The target was the medium/long-chain acyl-CoA thioesterase YigI: MARPTIADRYDEKIAQRMLDYSNQMPGLPAYLGVKLLRFAPGLLEAEADLVAQEATPSGNVHGGVVAGILDHITGAVVYPLIPDGHWGATTELKLNYISPITPEHLRAEASVLAITNRSAVVRAEAFQGERLVAAAQGTIAIVAPRTVVTGASA

The starting design was an 87-residue minibinder: LSVHNPLDSDAGLDAMDEMKARQGGSPEDFAAFHAFMQRLFSRVARGEVTAEDAREALRFMSPEMYRRILDHFAATAASMEDLMRSL

Co-folded model of the target and the binder:
């Protein structure tokens, strides 16, 4: 039995609806200035305008800001690829901080390296201009919903 | 664990459509909806949903949509508990 490809799994309608709403919702991504820009099968592009208040005394943006951005997009990239009602949880995210991060525009991409019904391996890269400033790889658990008997039926 | 948003599902997105149609979709509307959904998920997970939760939900969505959200949140919370036991 053939394993579905990333293209087979991709639900473009869910992806578009996530773009329609994600940039309007409050929460940590909004607090960090993240804007989701575009989904494709196994790919998510995002950006953020980093601000001076995120900087350490050195004037560079705290690595935790980029960690929060990359955690968000590596989780979000999976959602158009999983069955409705399933949800994702990151169990591991390893980051490399490659060059200094400044309070300027940041572009980031998340991609799915591999996906099964139960997990995904994801990667992200962040850039300022042409400079690769951070990269990440992580594991997303994909969890099926469990029907709960509430006593309303049998 | 970094748990990702269970509202990125047909049920959650349909509820957002209904909220936007009823409330208008201002930043304040999204914030109020988000705060309500956070509280509701917590109460579903603890088995503590009240009649006041239902009344508040009807400001955002139809009774049918509310039942879908309760079912979705209950199913999500149950599977979250299962995941915690497997770690």
């Amino acid at each position: 039995m053939a394993r579905p490809t990333i293209a087979d799994r991709y639900d473009e309608k869910i992806a578009q609806r996530m773009l329609d709403y994600s940039n309007q919702m409050p929460g940590l991504p909004a607090y960090l200035g993240v804007k989701l820009l575009r989904f494709a099968p196994g790919l998510l592009e995002a950006e953020a305008d980093l601000v001076a208040q995120e900087a350490t005394p050195s004037g560079n943006v705290h690595g935790g800001v980029v960690a929060g951005i990359l955690d968000h997009i590596t989780g979000a990239v999976v959602y158009p690829l999983i069955p409705d009602g399933h949800w994702g949880a990151t169990t591991e995210l390893k980051l490399n901080y490659i060059s200094p991060i400044t309070p300027e525009h940041l572009r980031a991409e998340a991609s799915v390296l591999a996906i099964t019904n139960r997990s995904a391996v994801v990667r992200a890269e962040a850039f300022q201009g042409e400079r690769l400033v951070a990269a990440a790889q992580g594991t997303i658990a994909i969890v099926a919903p469990r029907t709960v008997v509430t006593g309303a039926s049998a | 664990l970094s748990v990702h948003n269970p509202l990125d599902s047909d049920a959650g997105l349909d509820a957002m459509d209904e909220m936007k149609a009823r409330q208008g979709g201002s930043p304040e509307d999204f914030a109020a909806f988000h705060a309500f959904m956070q509280r509701l998920f917590s109460r579903v997970a603890r088995g503590e949903v009240t009649a006041e939760d239902a009344r508040e939900a009807l400001r955002f969505m139809s009774p049918e949509m509310y039942r879908r959200i309760l079912d979705h949140f209950a199913a999500t919370a149950a599977s979250m508990e299962d995941l915690m036991r497997s770690l």

The site on YigI included a helix bearing Arg17, Met18 and Tyr21, a neighboring helix bearing Tyr79, a strand from Trp87 to Thr91, and a loop around Arg146. The binder laid its N-terminal loop along that strand, its first two helices near the target's Tyr21, and its fourth helix against the target's Trp87 and Arg146. Every structure and binding effect described here was computed, and none was measured.

The first variant, L13E, was expected to be a far weaker binder than the starting design, which remained the baseline. The binder's Leu13 had rested against the target's Arg17 and made a backbone hydrogen bond to it. Glutamate might seem a natural partner for arginine, but no reliable complex could be modelled, suggesting that this spot needed a nonpolar surface more than another charge.

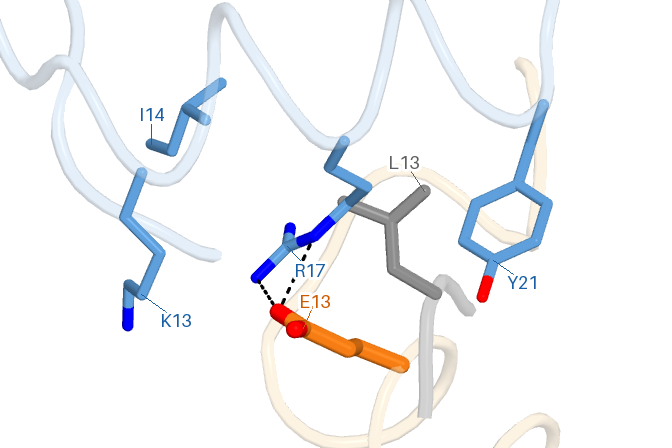
L13E near the target's Ile14, Arg17 and Tyr21, with the old side chain gray, the new one orange and target residues blue. Each close-up shows one of several predicted models, with close polar atoms joined by dashes; the discussion ignores those that don't recur across predictions.

F30Y left predicted binding about where it was. Tyrosine kept phenylalanine's contacts with the target's Tyr21, Gln24 and Met25, and its added hydrogen bond to Gln24 brought no evident benefit. Like every variant that merely matched the baseline, it was set aside.

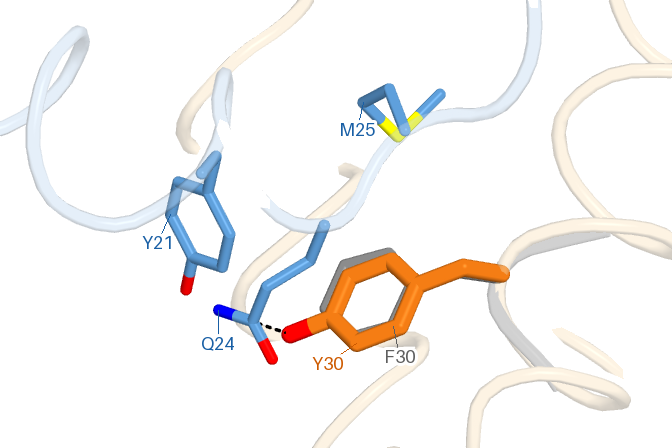
F30Y with the target's Tyr21, Gln24 and Met25.

With H72Y, the design was expected to be a weaker binder. The binder's His72 had only grazed the target's Gly85, whereas tyrosine sat firmly against it. That closer contact did not explain the loss.

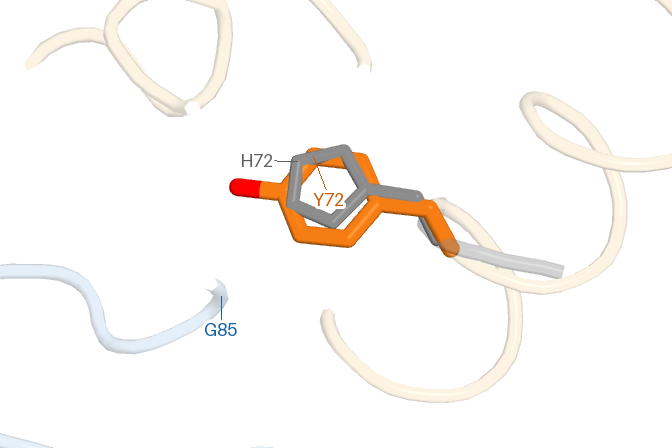
H72Y beside the target's Gly85.

A74R made no real difference to the prediction. The long arginine reached the target's Val148, which alanine had scarcely met, but contact at this edge apparently mattered little.

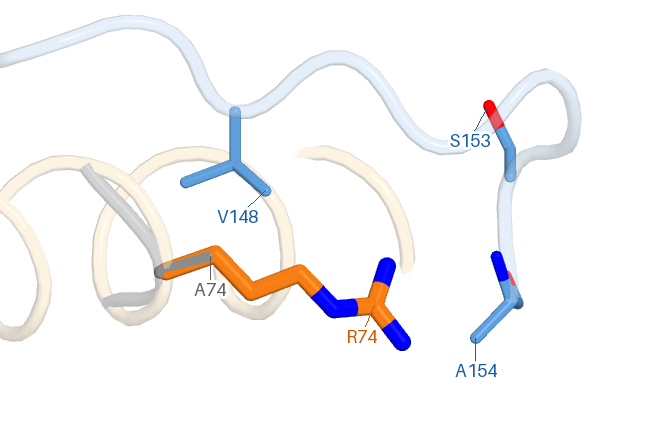
A74R with the target's Val148, Ser153 and Ala154.

F30H/H34M/S79A was expected to be a much weaker binder. His30 and Met34 held on to the target's Met25, but contact with its Tyr21 and Gln24 was lost at the first position and with Pro26 at the second. Binder Ala79 touched the target's Val143 but lacked serine's hydroxyl, and the hydrogen bonds to Trp87 and the Ala144 backbone disappeared. The N-terminal loop also lost its backbone bonds to the target's Tyr79, so no single substitution could be blamed.

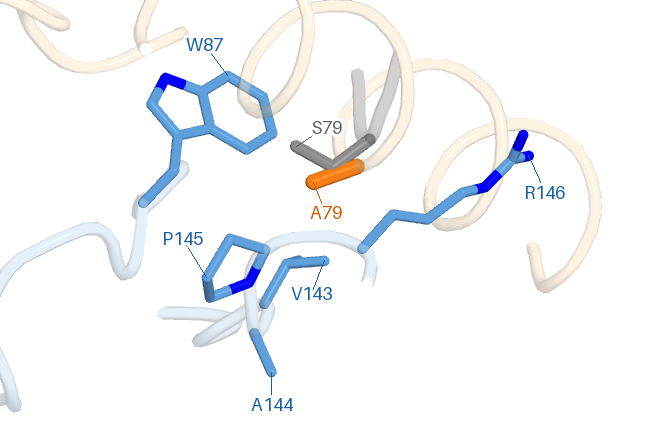
S79A with the target's Trp87, Val143, Ala144 and Pro145.

A weaker binder was also the expectation for D10Y/A74F/A75L. Tyr10 gave up aspartate's salt bridge to the target's Arg17, gaining a hydrogen bond to its Asp11 and contact with its Ile14. Phe74 found no lasting partner, and Leu75 leaned on the target's Arg146 and Val148 without alanine's backbone bond to Arg146. The added bulk may have cost more polar pairing than it repaid.

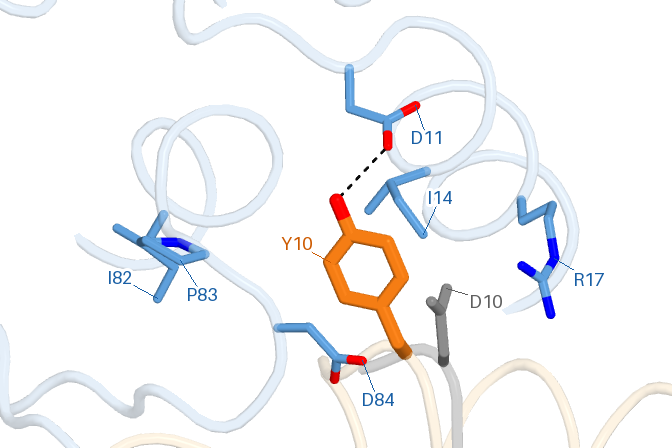
D10Y with the target's Asp11, Ile14, Arg17 and Asp84.

N5V was expected to bind about as well as the baseline. The backbone hydrogen bond from position 5 to the target's Tyr79 vanished, and the binder's His4 lost some packing, so that bond appeared dispensable.

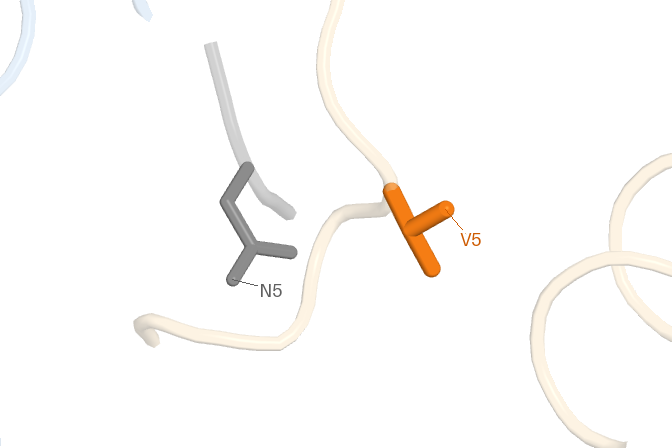
N5V, with the old binder laid onto the new pose and no target residue close enough to draw.

L13F was expected to be a stronger binder and became the baseline. Phenylalanine retained leucine's contact and backbone bond with the target's Arg17 while also reaching its Ile14, Met18 and Tyr21. The broad ring probably covered this largely nonpolar helix face more completely, which would also fit the poor showing of glutamate. Elsewhere, binder Lys20 settled against the target's Tyr21, and binder Asp71 formed a hydrogen bond to the target's Thr150.

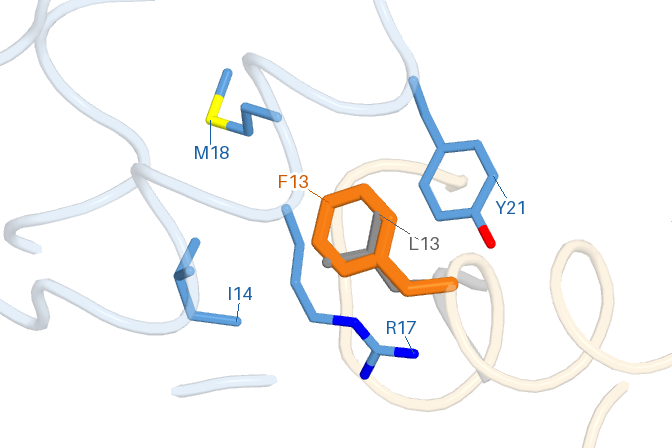
L13F with the target's Ile14, Arg17, Met18 and Tyr21.

Predicted binding held steady with V3A/A75K/A78L. Ala3 lost valine's contact with the target's Trp87, while Lys75 and Leu78 both lay against its Arg146. Lys75 also preserved the backbone bond to that arginine. Small gains and losses may have cancelled.

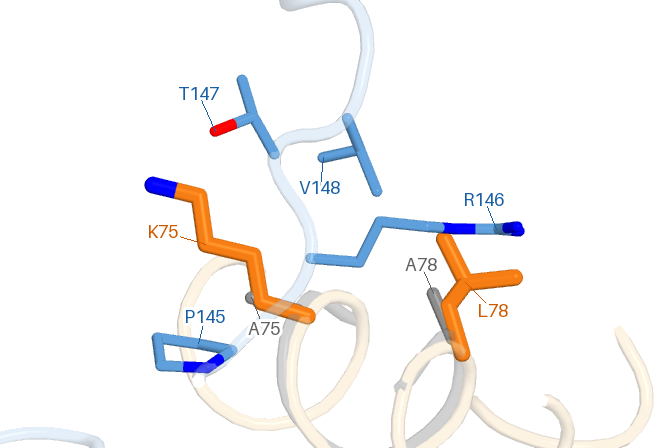
A75K and A78L with the target's Pro145, Arg146 and Val148.

D10G/F13L/F30Y was expected to be a weaker binder. Gly10 kept a backbone bond to the target's Asp84 but lost the salt bridge to its Arg17, and the restored Leu13 no longer reached the target's Met18 or Tyr21. Tyr30 made much the same contacts as phenylalanine. Undoing the earlier gain at position 13 was a likely cause, though glycine could also have loosened the loop.

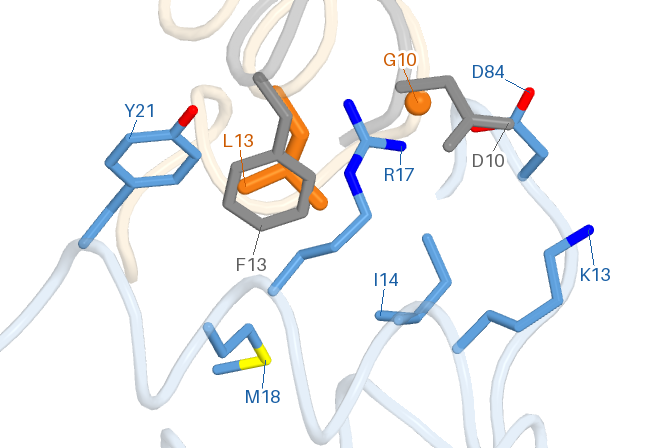
F13L and D10G with the target's Ile14, Arg17, Met18, Tyr21 and Asp84.

For L58E, the prediction was essentially unchanged. Neither leucine nor glutamate at this position in the binder's third helix made lasting contact with YigI.

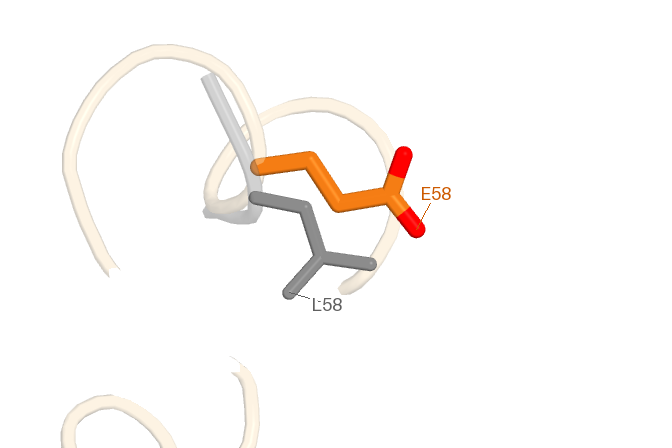
L58E, with no target residue close enough to draw.

S9N likewise came out level with the baseline in predicted binding. Serine had brushed the target's Asp84 and Gly85, and asparagine fitted more closely against Gly85. Elsewhere, a hydrogen bond to the target's Tyr79 returned while those to its Thr150 and Ala144 backbone were lost.

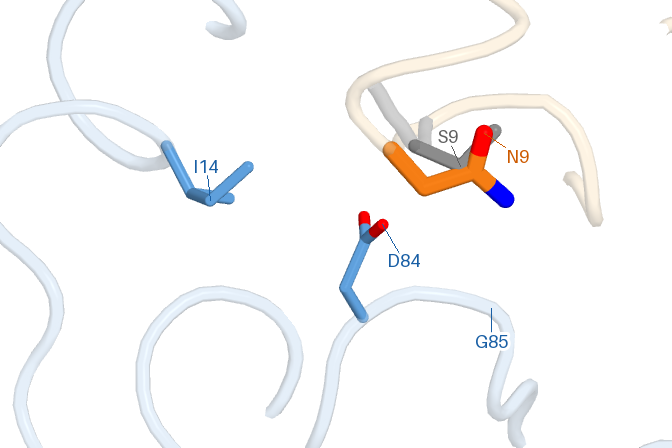
S9N with the target's Ile14, Asp84 and Gly85.

D10E was expected to be neither a stronger nor a weaker binder. Glutamate kept the salt bridge to the target's Arg17 and the backbone bond to its Asp84, so the longer acid seemed an equivalent replacement despite additional contact with the target's Ile14.

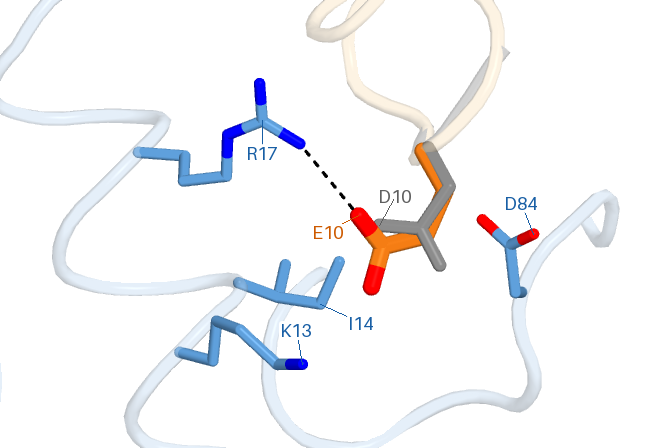
D10E with the target's Ile14, Arg17 and Asp84.

S2H/D8E/K20Y was expected to be a far weaker binder. In the baseline, Ser2 hydrogen-bonded to the target's Asp71 and Thr90, Asp8 lay against its Met18 and Tyr79, and Lys20 touched its Tyr21. Larger side chains may have crowded these positions, but the variant had no trustworthy binding arrangement in which to check.

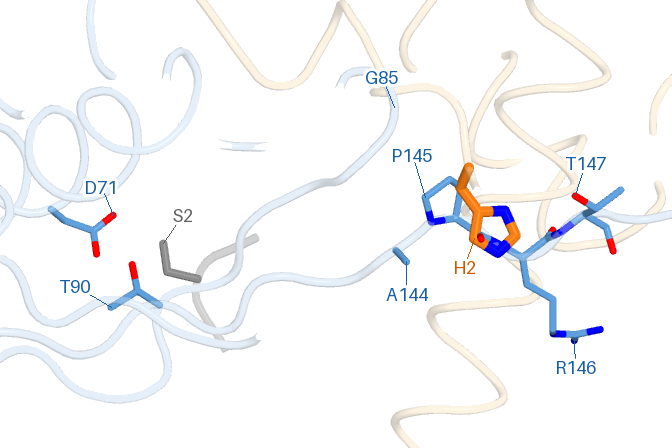
S2H laid onto the earlier design's pose, with the target's Asp71 and Thr90.

A much weaker binder was predicted for D10H/D14W/F30K as well. It removed two of the acids paired with the target's Arg17 and replaced the ring beside its Tyr21 with a positive charge. The placement of the binder became uncertain, and the three effects could not be separated.

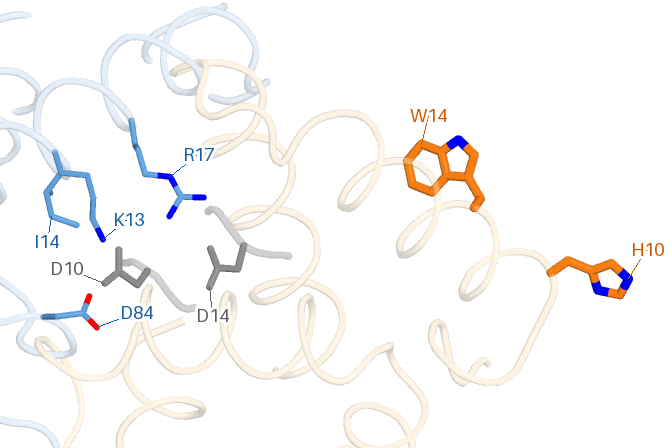
D10H and D14W laid onto the earlier design's pose, with the target's Lys13, Ile14, Arg17 and Asp84.

D8Y/A51E/L83F was expected to be a stronger binder and took over as the baseline. Tyr8 kept aspartate's contacts with the target's Met18 and Tyr79 and added Ser22. Phe83 extended leucine's contact with the target's Trp87 to its Ala141 and Val143, while position 51 stayed clear of the interface. Binder His4 also gained hydrogen bonds to the target's Tyr79 and Thr90 backbone. Both new rings plausibly suited their largely nonpolar surroundings, but neither was tested alone.

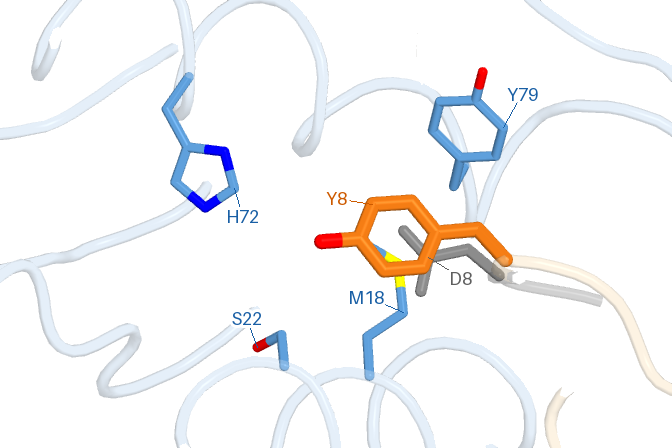
D8Y with the target's Met18, Ser22 and Tyr79.

L1R/H4Y/D82T yielded what was expected to be a weaker binder. His4 had nestled among the target's Gly75, Tyr79, Ala89 and Ile140, with hydrogen bonds to Tyr79, Gly88 and Thr90, whereas Tyr4 touched only the target's Trp87. Arg1 lost leucine's hold on the target's Ala89 and Thr91, and Thr82 lost aspartate's salt bridge to its Arg146. The change at position 4 looked most disruptive, although any of the three could have contributed.

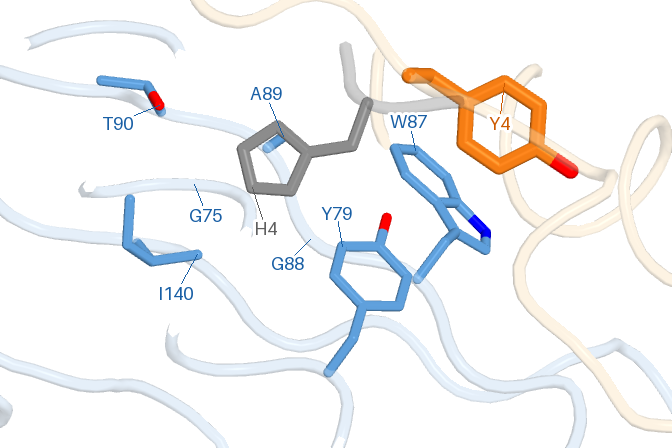
H4Y with the target's Tyr79, Trp87, Gly88, Thr90 and Ile140.

D10S had no appreciable effect on predicted binding. Serine gave up the salt bridge to the target's Arg17 but hydrogen-bonded to its Asp84 through both backbone and side chain. Removing a negative charge from beside Asp84 may have offset the loss.

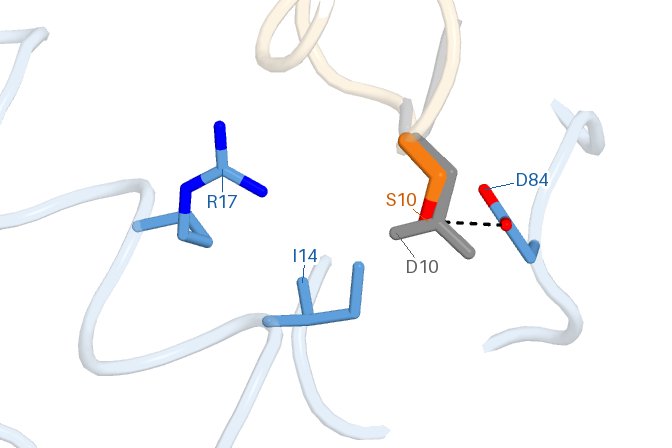
D10S with the target's Ile14, Arg17 and Asp84.

The best design carried D8Y/L13F/A51E/L83F and was expected to be a stronger binder than the starting design, with a confidently modelled interface: LSVHNPLYSDAGFDAMDEMKARQGGSPEDFAAFHAFMQRLFSRVARGEVTEEDAREALRFMSPEMYRRILDHFAATAASMEDFMRSL

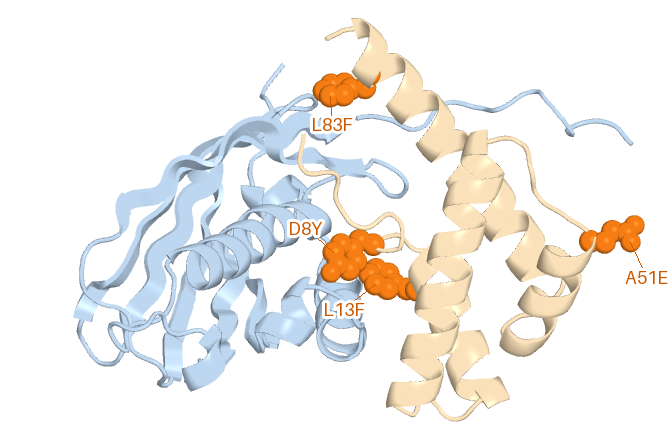
The final complex, with the target pale blue, the binder pale orange and the side chains that differ from the start as orange spheres.

Taken together, the predictions favored aromatic side chains on YigI's nonpolar patches. The clearest case was phenylalanine at binder position 13, against the target's Ile14, Arg17, Met18 and Tyr21. Tyr8 near the target's Met18 and Tyr79, and Phe83 near its Trp87 and Val143, were supported only as part of a combination. Binder position 30 accepted either phenylalanine or tyrosine beside the target's Tyr21.

The favored designs also kept a polar framework: Ser2 and His4 along the target's strand, Asp14 and Asp17 at its Arg17, Ser79 at its Trp87, and Asp82 at its Arg146. Most of these were changed only in combinations that fared worse, and Asp17 was never changed, so their individual worth remained uncertain. Binder position 10 tolerated aspartate, glutamate or serine. The predictions argued against glutamate at binder position 13 and tyrosine at 72, and gave little reason to pursue extra contact with the target's Gly85 or Val148.